# Nanobody mutations against a PaaI family thioesterase

The target is a PaaI family thioesterase from Bacillales.

Target sequence: MKTDTDYLDWLKDHFESSPYWKTLGISFHSLEKGDVCVKLVVTEKVKNINNTLHGGAIVSLLDVAISSTLRSLQPELVTTVSLTTNFINPAKLGKTVYATANVVSSKSRIQYVESEVLDEDGLIIANAVGVFSLIKKKD

Starting nanobody, numbered sequentially: DVQLVESGGGVVQPGGSLRLSCVASGYTSVLYVVGWYRQAPGKEREKVAHIFRAGFTDYADSAKGRFTISRDESKNTVYLQMNSLRPEDTAAYYCRATELVSGNVYWGQGTLVTVSS

This is the structural model for those sequences.
């Protein structure tokens, strides 16, 4: 990539054009190197029977916040090794939720990460800790 | 109109301590991440520490074990406790915050920290 801005522009399109992001309605709220926020609206497609955001969609948003944060820091592909999630408060139909992540520690390819999902009022919907691995290109 | 006002900077001897404060006002939604950055003469601005809404914290390697970021929700204030200060910590320290709904990033005007004998 020629500049960080050029890479982040490419990364935005790369992730937002993904079939899974489109299926769930995930988009970037903001995207800067190491400072990423993703969002989704709780639509009929992602709700559970009680009209709140499905737990699977919450886990997906946490995972995506982490992977996109790592990809904003460096171009290597990432893979999820583990993601331990606490579901704290429901997110109701029609609300927008936001997810962010940070890297706690980086040991070569192994990335120790944290993530959280908030509603529009800053209520904590879920949080997670995880281990992700960078996939190094072969020479 | 979000405003971040830093205070607590000053001149200290090596090994000393300072506590920086960042008071936030004027936001229409929550500030989901608040942090401290610093810029030493001739250097680029660098992250020192962040605190997230859930209480997660993140530190630059140079700050780990010496600096502690914390939040007092009742005062809309984020603190940076800086212990065991070194001459290399001399910099202008800036508060940075991201407002949740707008996604906008805001900076304070900075507070100067000088560590010298």
């Amino acid at each position: 990539m020629k500049t960080d801005t050029d890479y982040l522009d490419w990364l935005k399109d790369h992730f937002e054009s993904s079939p899974y992001w489109k299926t769930l309605g995930i988009s970037f709220h903001s995207l800067e190197k190491g400072d990423v926020c993703v969002k989704l609206v709780v639509t009929e497609k992602v709700k559970n029977i009680n009209n709140t955001l499905h737990g699977g969609a919450i886990v997906s948003l946490l995972d995506v916040a982490i992977s996109s944060t790592l990809r904003s820091l460096q171009p290597e592909l990432v893979t999820t090794v583990s993601l331990t999630t606490n579901f704290i408060n429901p997110a109701k139909l029609g609300k927008t939720v936001y997810a962010t992540a940070n890297v706690v520690s980086s040991k070569s390819r192994i990335q120790y990460v944290e993530s959280e999902v908030l509603d529009e009022d800053g209520l904590i919907i879920a949080n997670a800790v995880g281990v992700f691995s960078l996939i190094k290109k072969k020479d | 109109d979000v405003q971040l006002v830093e205070s607590g900077g000053g001149v200290v001897q090596p090994g000393g301590s300072l506590r920086l404060s960042c008071v936030a006002s004027g936001y229409t939604s929550v500030l989901y991440v608040v942090g401290w950055y610093r810029q030493a003469p001739g250097k680029e601005r660098e992250k020192v520490a962040h605190i997230f809404r859930a209480g997660f914290t993140d530190y630059a390697d140079s700050a780990k074990g010496r600096f502690t970021i914390s939040r007092d929700e009742s005062k809309n204030t984020v603190y940076l406790q800086m212990n065991s200060l070194r001459p290399e910590d001399t910099a202008a320290y800036y508060c940075r915050a991201t407002e949740l709904v707008s996604g906008n990033v805001y900076w304070g005007q900075g507070t100067l920290v000088t560590v010298s004998s």

All structures and binding effects described here are computed predictions, not experimental measurements.

## 1. A54→F

In CDR2 of the starting nanobody, A54 forms a backbone hydrogen bond with target E116. With phenylalanine here, predicted affinity falls, so the starting sequence remains the working design. The variant has no reliable modelled placement, though a ring may be too bulky where the backbone lies so near the target.

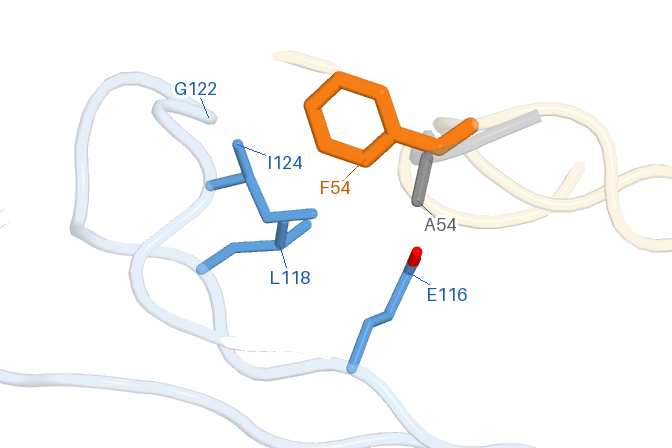
A54→F near target E116, L118 and I124, with the old side chain gray, the new one orange and target residues blue. These views use one predicted model apiece and draw its polar contacts as dashes; a bond that most other predictions lack is treated as absent in the text.

## 2. V30→T

V30 in CDR1 rests against target loop residue G122. The threonine variant is a poorer predicted binder and is dropped. Its binding geometry is uncertain, but the side chains are similar in shape, suggesting that the hydroxyl is unwelcome.

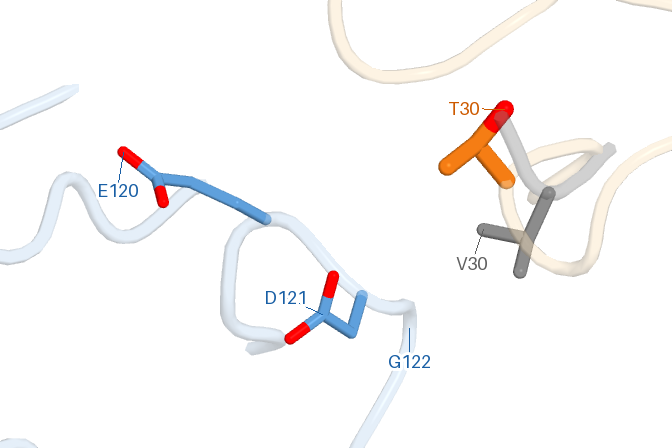
V30→T beside target E120, D121 and G122.

## 3. F56→S

F56 in CDR2 lies across target strand residues E114, S115 and N127. Serine leaves predicted affinity about the same, and the working design keeps F56. S56 touches and hydrogen-bonds to target E114, while binder Y32 and T98 gain hydrogen bonds to target D35. These polar contacts may offset the lost ring packing.

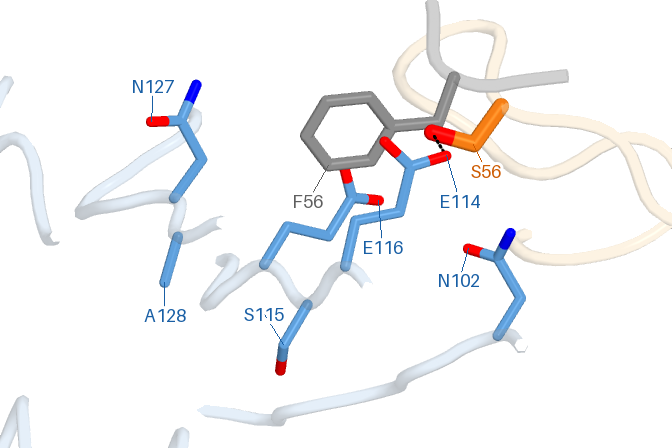
F56→S with target E114, S115 and N127.

## 4. A54→N

Asparagine replaces binder A54, whose backbone bonds to target E116. The result is a poorer predicted binder, and alanine stays. The complex cannot be modelled with confidence, but losses with both polar and aromatic replacements suggest limited room.

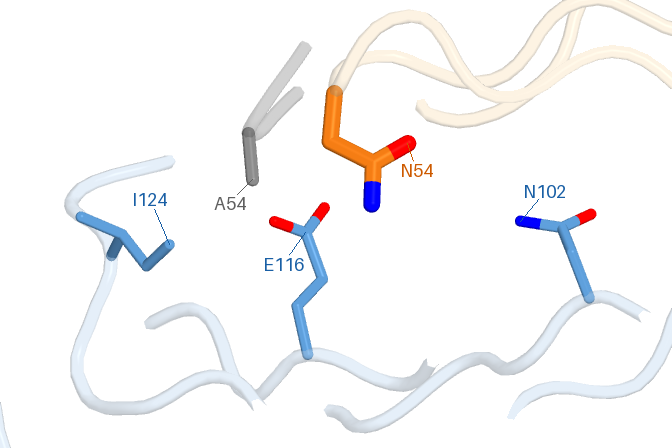
A54→N near target N102, E116 and I124.

## 5. S29→N/L100→Y

S29 in CDR1 has no consistent target contact. L100 in CDR3 makes a backbone hydrogen bond to target H29 and packs against target Y98, L118 and E120. Predicted affinity falls, and neither mutation is kept. No dependable structure explains the loss, which could stem from either change.

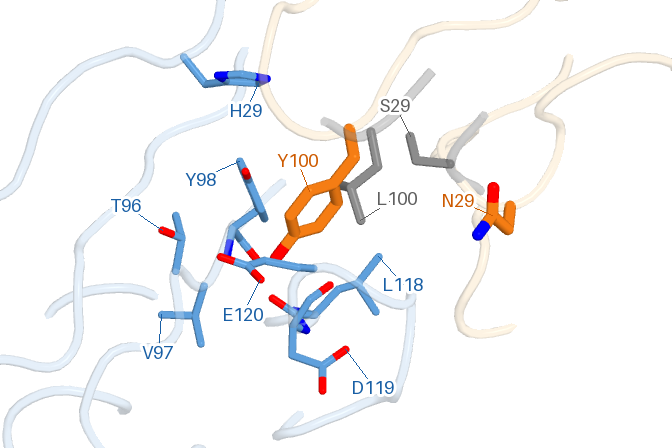
S29→N/L100→Y overlaid on the earlier design's pose, with target H29, Y98, L118 and E120.

## 6. F52→M/D58→N

In CDR2, F52 contacts target N102, while D58 only grazes target N102 and V103. This variant is a better predicted binder and becomes the working design.

M52 extends over target T100, A101, N102 and E116. Binder N58 hydrogen-bonds to the backbone of target V103, and binder H50 gains a hydrogen bond to target N102. Flexible methionine may follow the strand surface better than a rigid ring, and asparagine offers a hydrogen-bond donor that aspartate lacks. Their separate contributions are unknown.

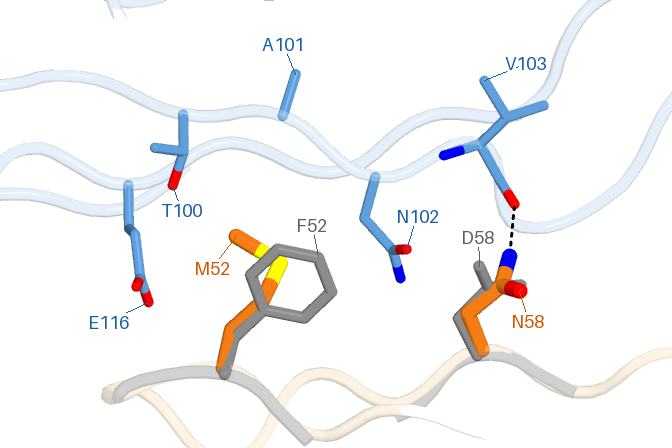
F52→M/D58→N with target T100, A101, N102, V103 and E116.

## 7. L100→F

Binder L100 sits against target Y98 and L118, with a backbone bond to target H29. Phenylalanine makes a far poorer predicted binder and is rejected. No trustworthy pose emerges, but together with the earlier tyrosine variant, the result suggests that aromatic rings fit badly here.

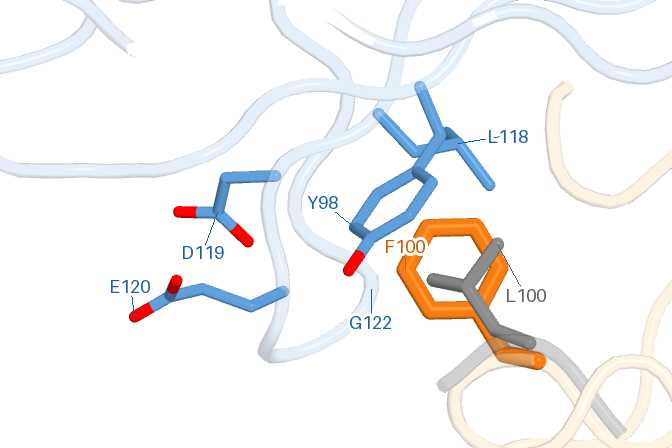
L100→F beside target Y98, L118 and E120.

## 8. F56→L/V101→M

Binder F56 covers target E114, S115 and N127, and V101 in CDR3 has a backbone hydrogen bond to target H29. Predicted affinity falls sharply, leaving the working design unchanged. The variant's placement is too uncertain to reveal why, or which mutation is responsible.

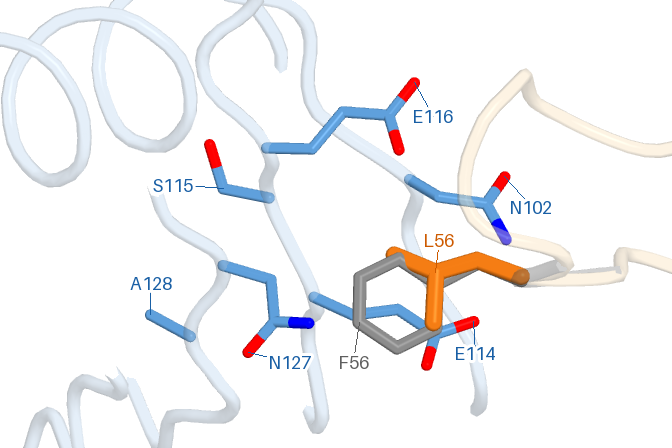
F56→L near target E114, S115 and N127.

## 9. R53→I

R53 in CDR2 forms a backbone hydrogen bond with target E116 and leans on target L118. Predicted affinity rises with isoleucine, which joins the working design. I53 preserves both contacts and adds packing against target I124. A compact, branched hydrocarbon probably suits this nonpolar patch better than a long, charged side chain.

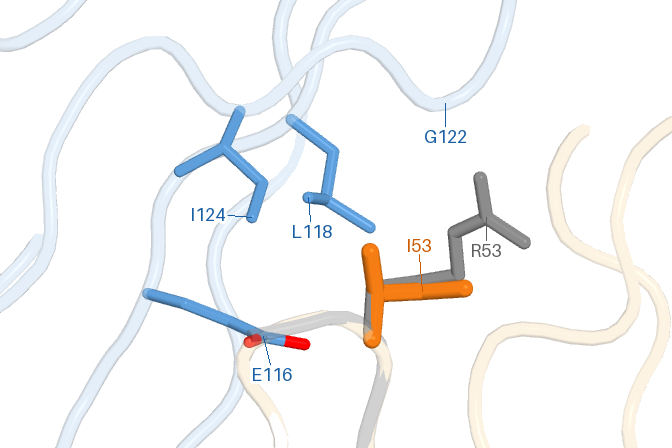
R53→I with target E116, L118 and I124.

## 10. Y32→Q/L100→I

Y32 in CDR1 touches target T100, while binder L100 contacts target H29, Y98 and L118. The pair gives a poorer predicted binder and is discarded.

Q32 reaches target T100 and L118, and I100 retains the leucine's contacts. Binder V30 also meets target D121, and binder G103 gains a backbone bond to target H29. These contacts do not explain the decline, although lost aromatic surface or altered branching could contribute.

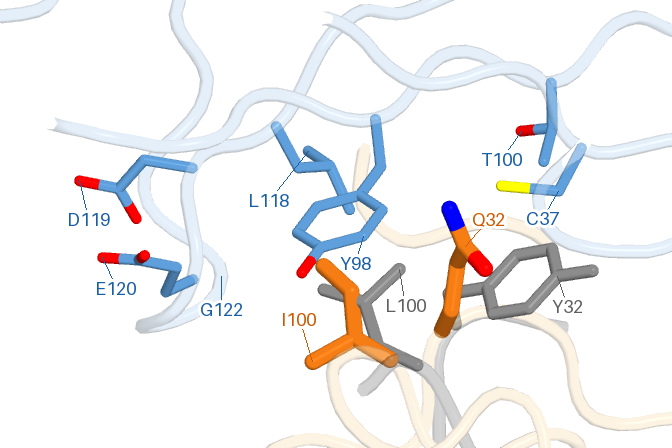
Y32→Q/L100→I near target C37, Y98, T100 and L118.

## 11. T98→K

T98 in CDR3 only brushes target D35. Lysine yields a better predicted binder and is carried forward. K98 lies against target D35, forms a salt bridge with it and hydrogen-bonds to target S30, while binder Y32 gains contact with target C37. The likely advantage is a longer side chain that brings positive charge within reach of the carboxylate.

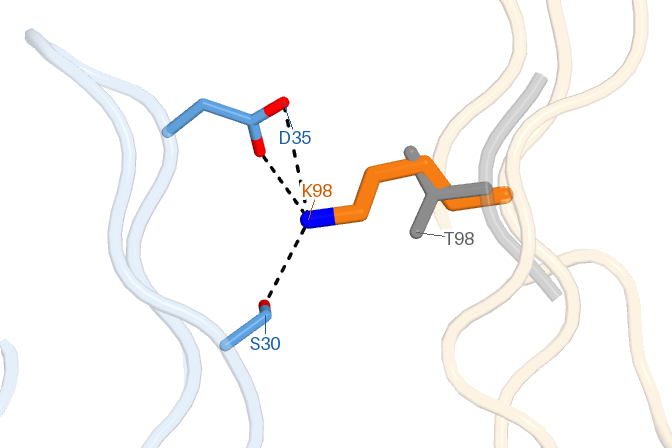
T98→K with target S30 and D35.

## 12. M52→Y/K98→Q

Binder M52 spans target T100, A101, N102 and E116, and binder K98 engages target S30 and D35. Predicted affinity falls steeply, so neither mutation is adopted.

Q98 loses the salt bridge and scarcely reaches target S30. Y52 hydrogen-bonds to target D35 but packs only against target T100. Binder H50 loses its bond to target N102, and binder I53 separates from target E116 and I124. New contacts, including those of binder K47 and H50 with target D35, apparently cannot compensate for the lost charge and disturbed CDR2.

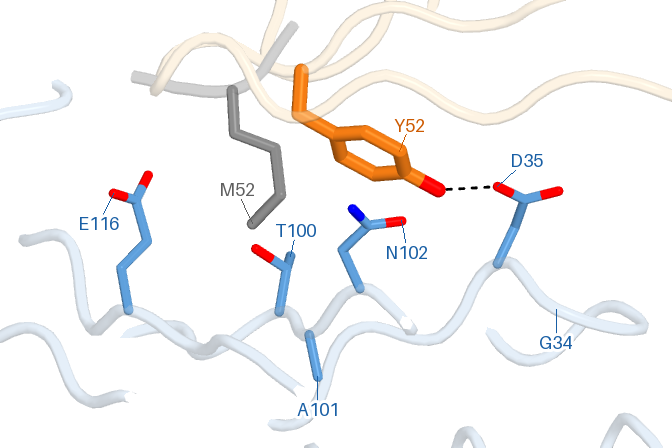
M52→Y near target D35, T100, N102 and E116.

## 13. N58→G/R96→K

Binder N58 bonds to the backbone of target V103, and R96 in CDR3 forms a salt bridge with target D35. The variant is a far poorer predicted binder and is set aside.

G58 merely skims target N102, and K96 pairs with target E32 instead of D35. Binder L100 and V101 gain contact with target E120. The missing hydrogen bond, glycine's flexibility or the redirected salt bridge could each contribute to the loss.

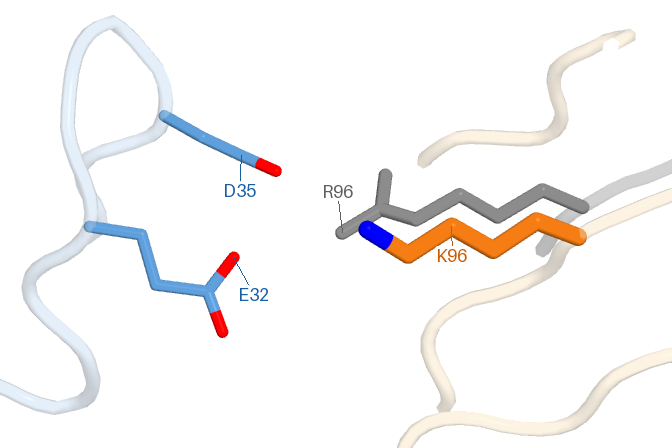
R96→K with target E32 and D35.

## 14. Y32→H/M52→H

Binder Y32 rests on target C37 and T100, and binder M52 on target T100, A101, N102 and E116. With histidine at both positions, predicted affinity falls greatly, and the working design stands.

Both histidines make only glancing contact. Binder H50 again loses its bond to target N102, and binder I53 its contacts with target E116 and I124, although binder V30 and F56 gain packing. The same losses accompany tyrosine at 52, suggesting that these polar rings unsettle CDR2, but neither variant isolates that effect.

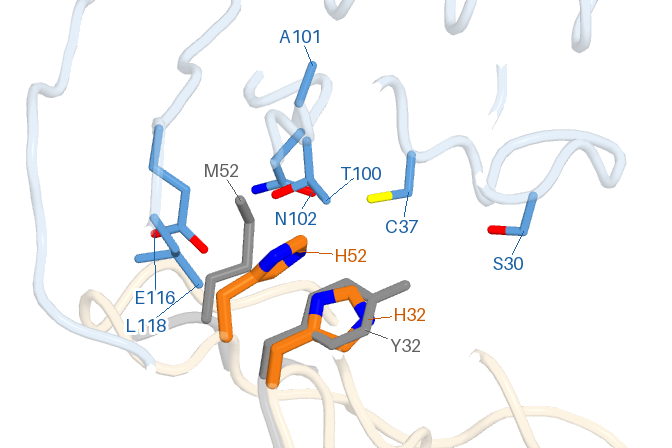
Y32→H/M52→H near target C37, T100, N102 and E116.

## 15. I53→F

Binder I53 nestles against target L118 and I124, with a backbone bond to target E116. The phenylalanine variant is a poorer predicted binder, so isoleucine remains. F53 keeps these contacts and binder V101 reaches target E120, but binder A54 no longer packs against target E116. The larger ring may nudge its neighbor away.

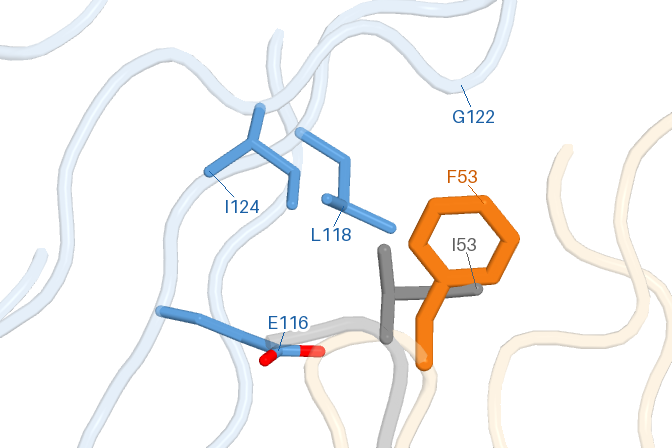
I53→F with target E116, L118 and I124.

## 16. V101→I

Binder V101 meets target H29 through a backbone hydrogen bond. Predicted affinity is essentially unchanged with isoleucine, and valine is retained. I101 keeps the bond and adds packing against target Y98 and E120, while binder L100 trades target L118 for E120. The gains and the loss may cancel.

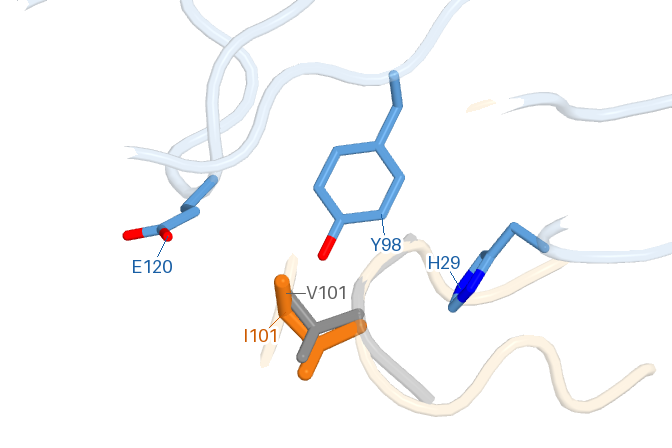
V101→I beside target H29, Y98 and E120.

## Final design and target preferences

The best design overall carries F52→M/R53→I/D58→N/T98→K. It is a far better predicted binder than the starting nanobody, and its interface is modelled with confidence.

Final sequence: DVQLVESGGGVVQPGGSLRLSCVASGYTSVLYVVGWYRQAPGKEREKVAHIMIAGFTNYADSAKGRFTISRDESKNTVYLQMNSLRPEDTAAYYCRAKELVSGNVYWGQGTLVTVSS

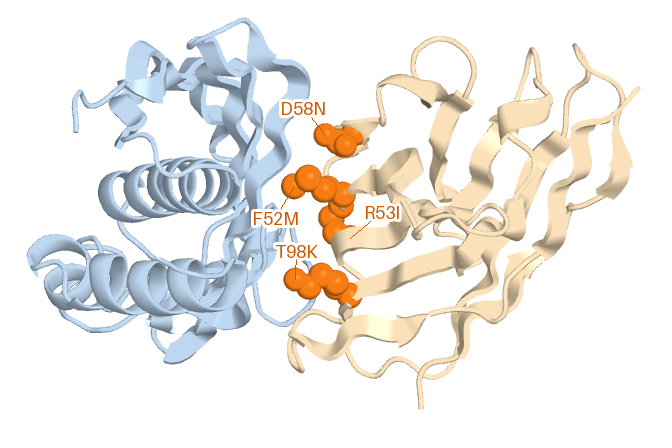
The final complex, with the target pale blue, the binder pale orange and side chains that differ from the start as orange spheres.

The predictions favor a CDR2 fitted closely to the target's strands. Flexible methionine at binder position 52 covers target T100 to N102, and asparagine at 58 bonds to the backbone of target V103, though their benefit is seen only jointly. Isoleucine at 53 suits target L118 and I124, and a small alanine at 54 sits against target E116. Binder position 56 accepts either phenylalanine or serine.

In CDR3, the predictions favor positive charge facing target D35, from arginine at 96 and lysine at 98. Leucine at 100 and valine or isoleucine at 101 support nonpolar packing and backbone bonds to target H29. In CDR1, valine at 30 meets target G122, and tyrosine at 32 covers target C37 and T100.

The predictions disfavor larger residues at binder position 54, phenylalanine at 53 or 100, and threonine at 30. Paired mutations argue more tentatively against polar rings at 52, replacing the tyrosine at 32, or giving up the bonds to target V103 and D35.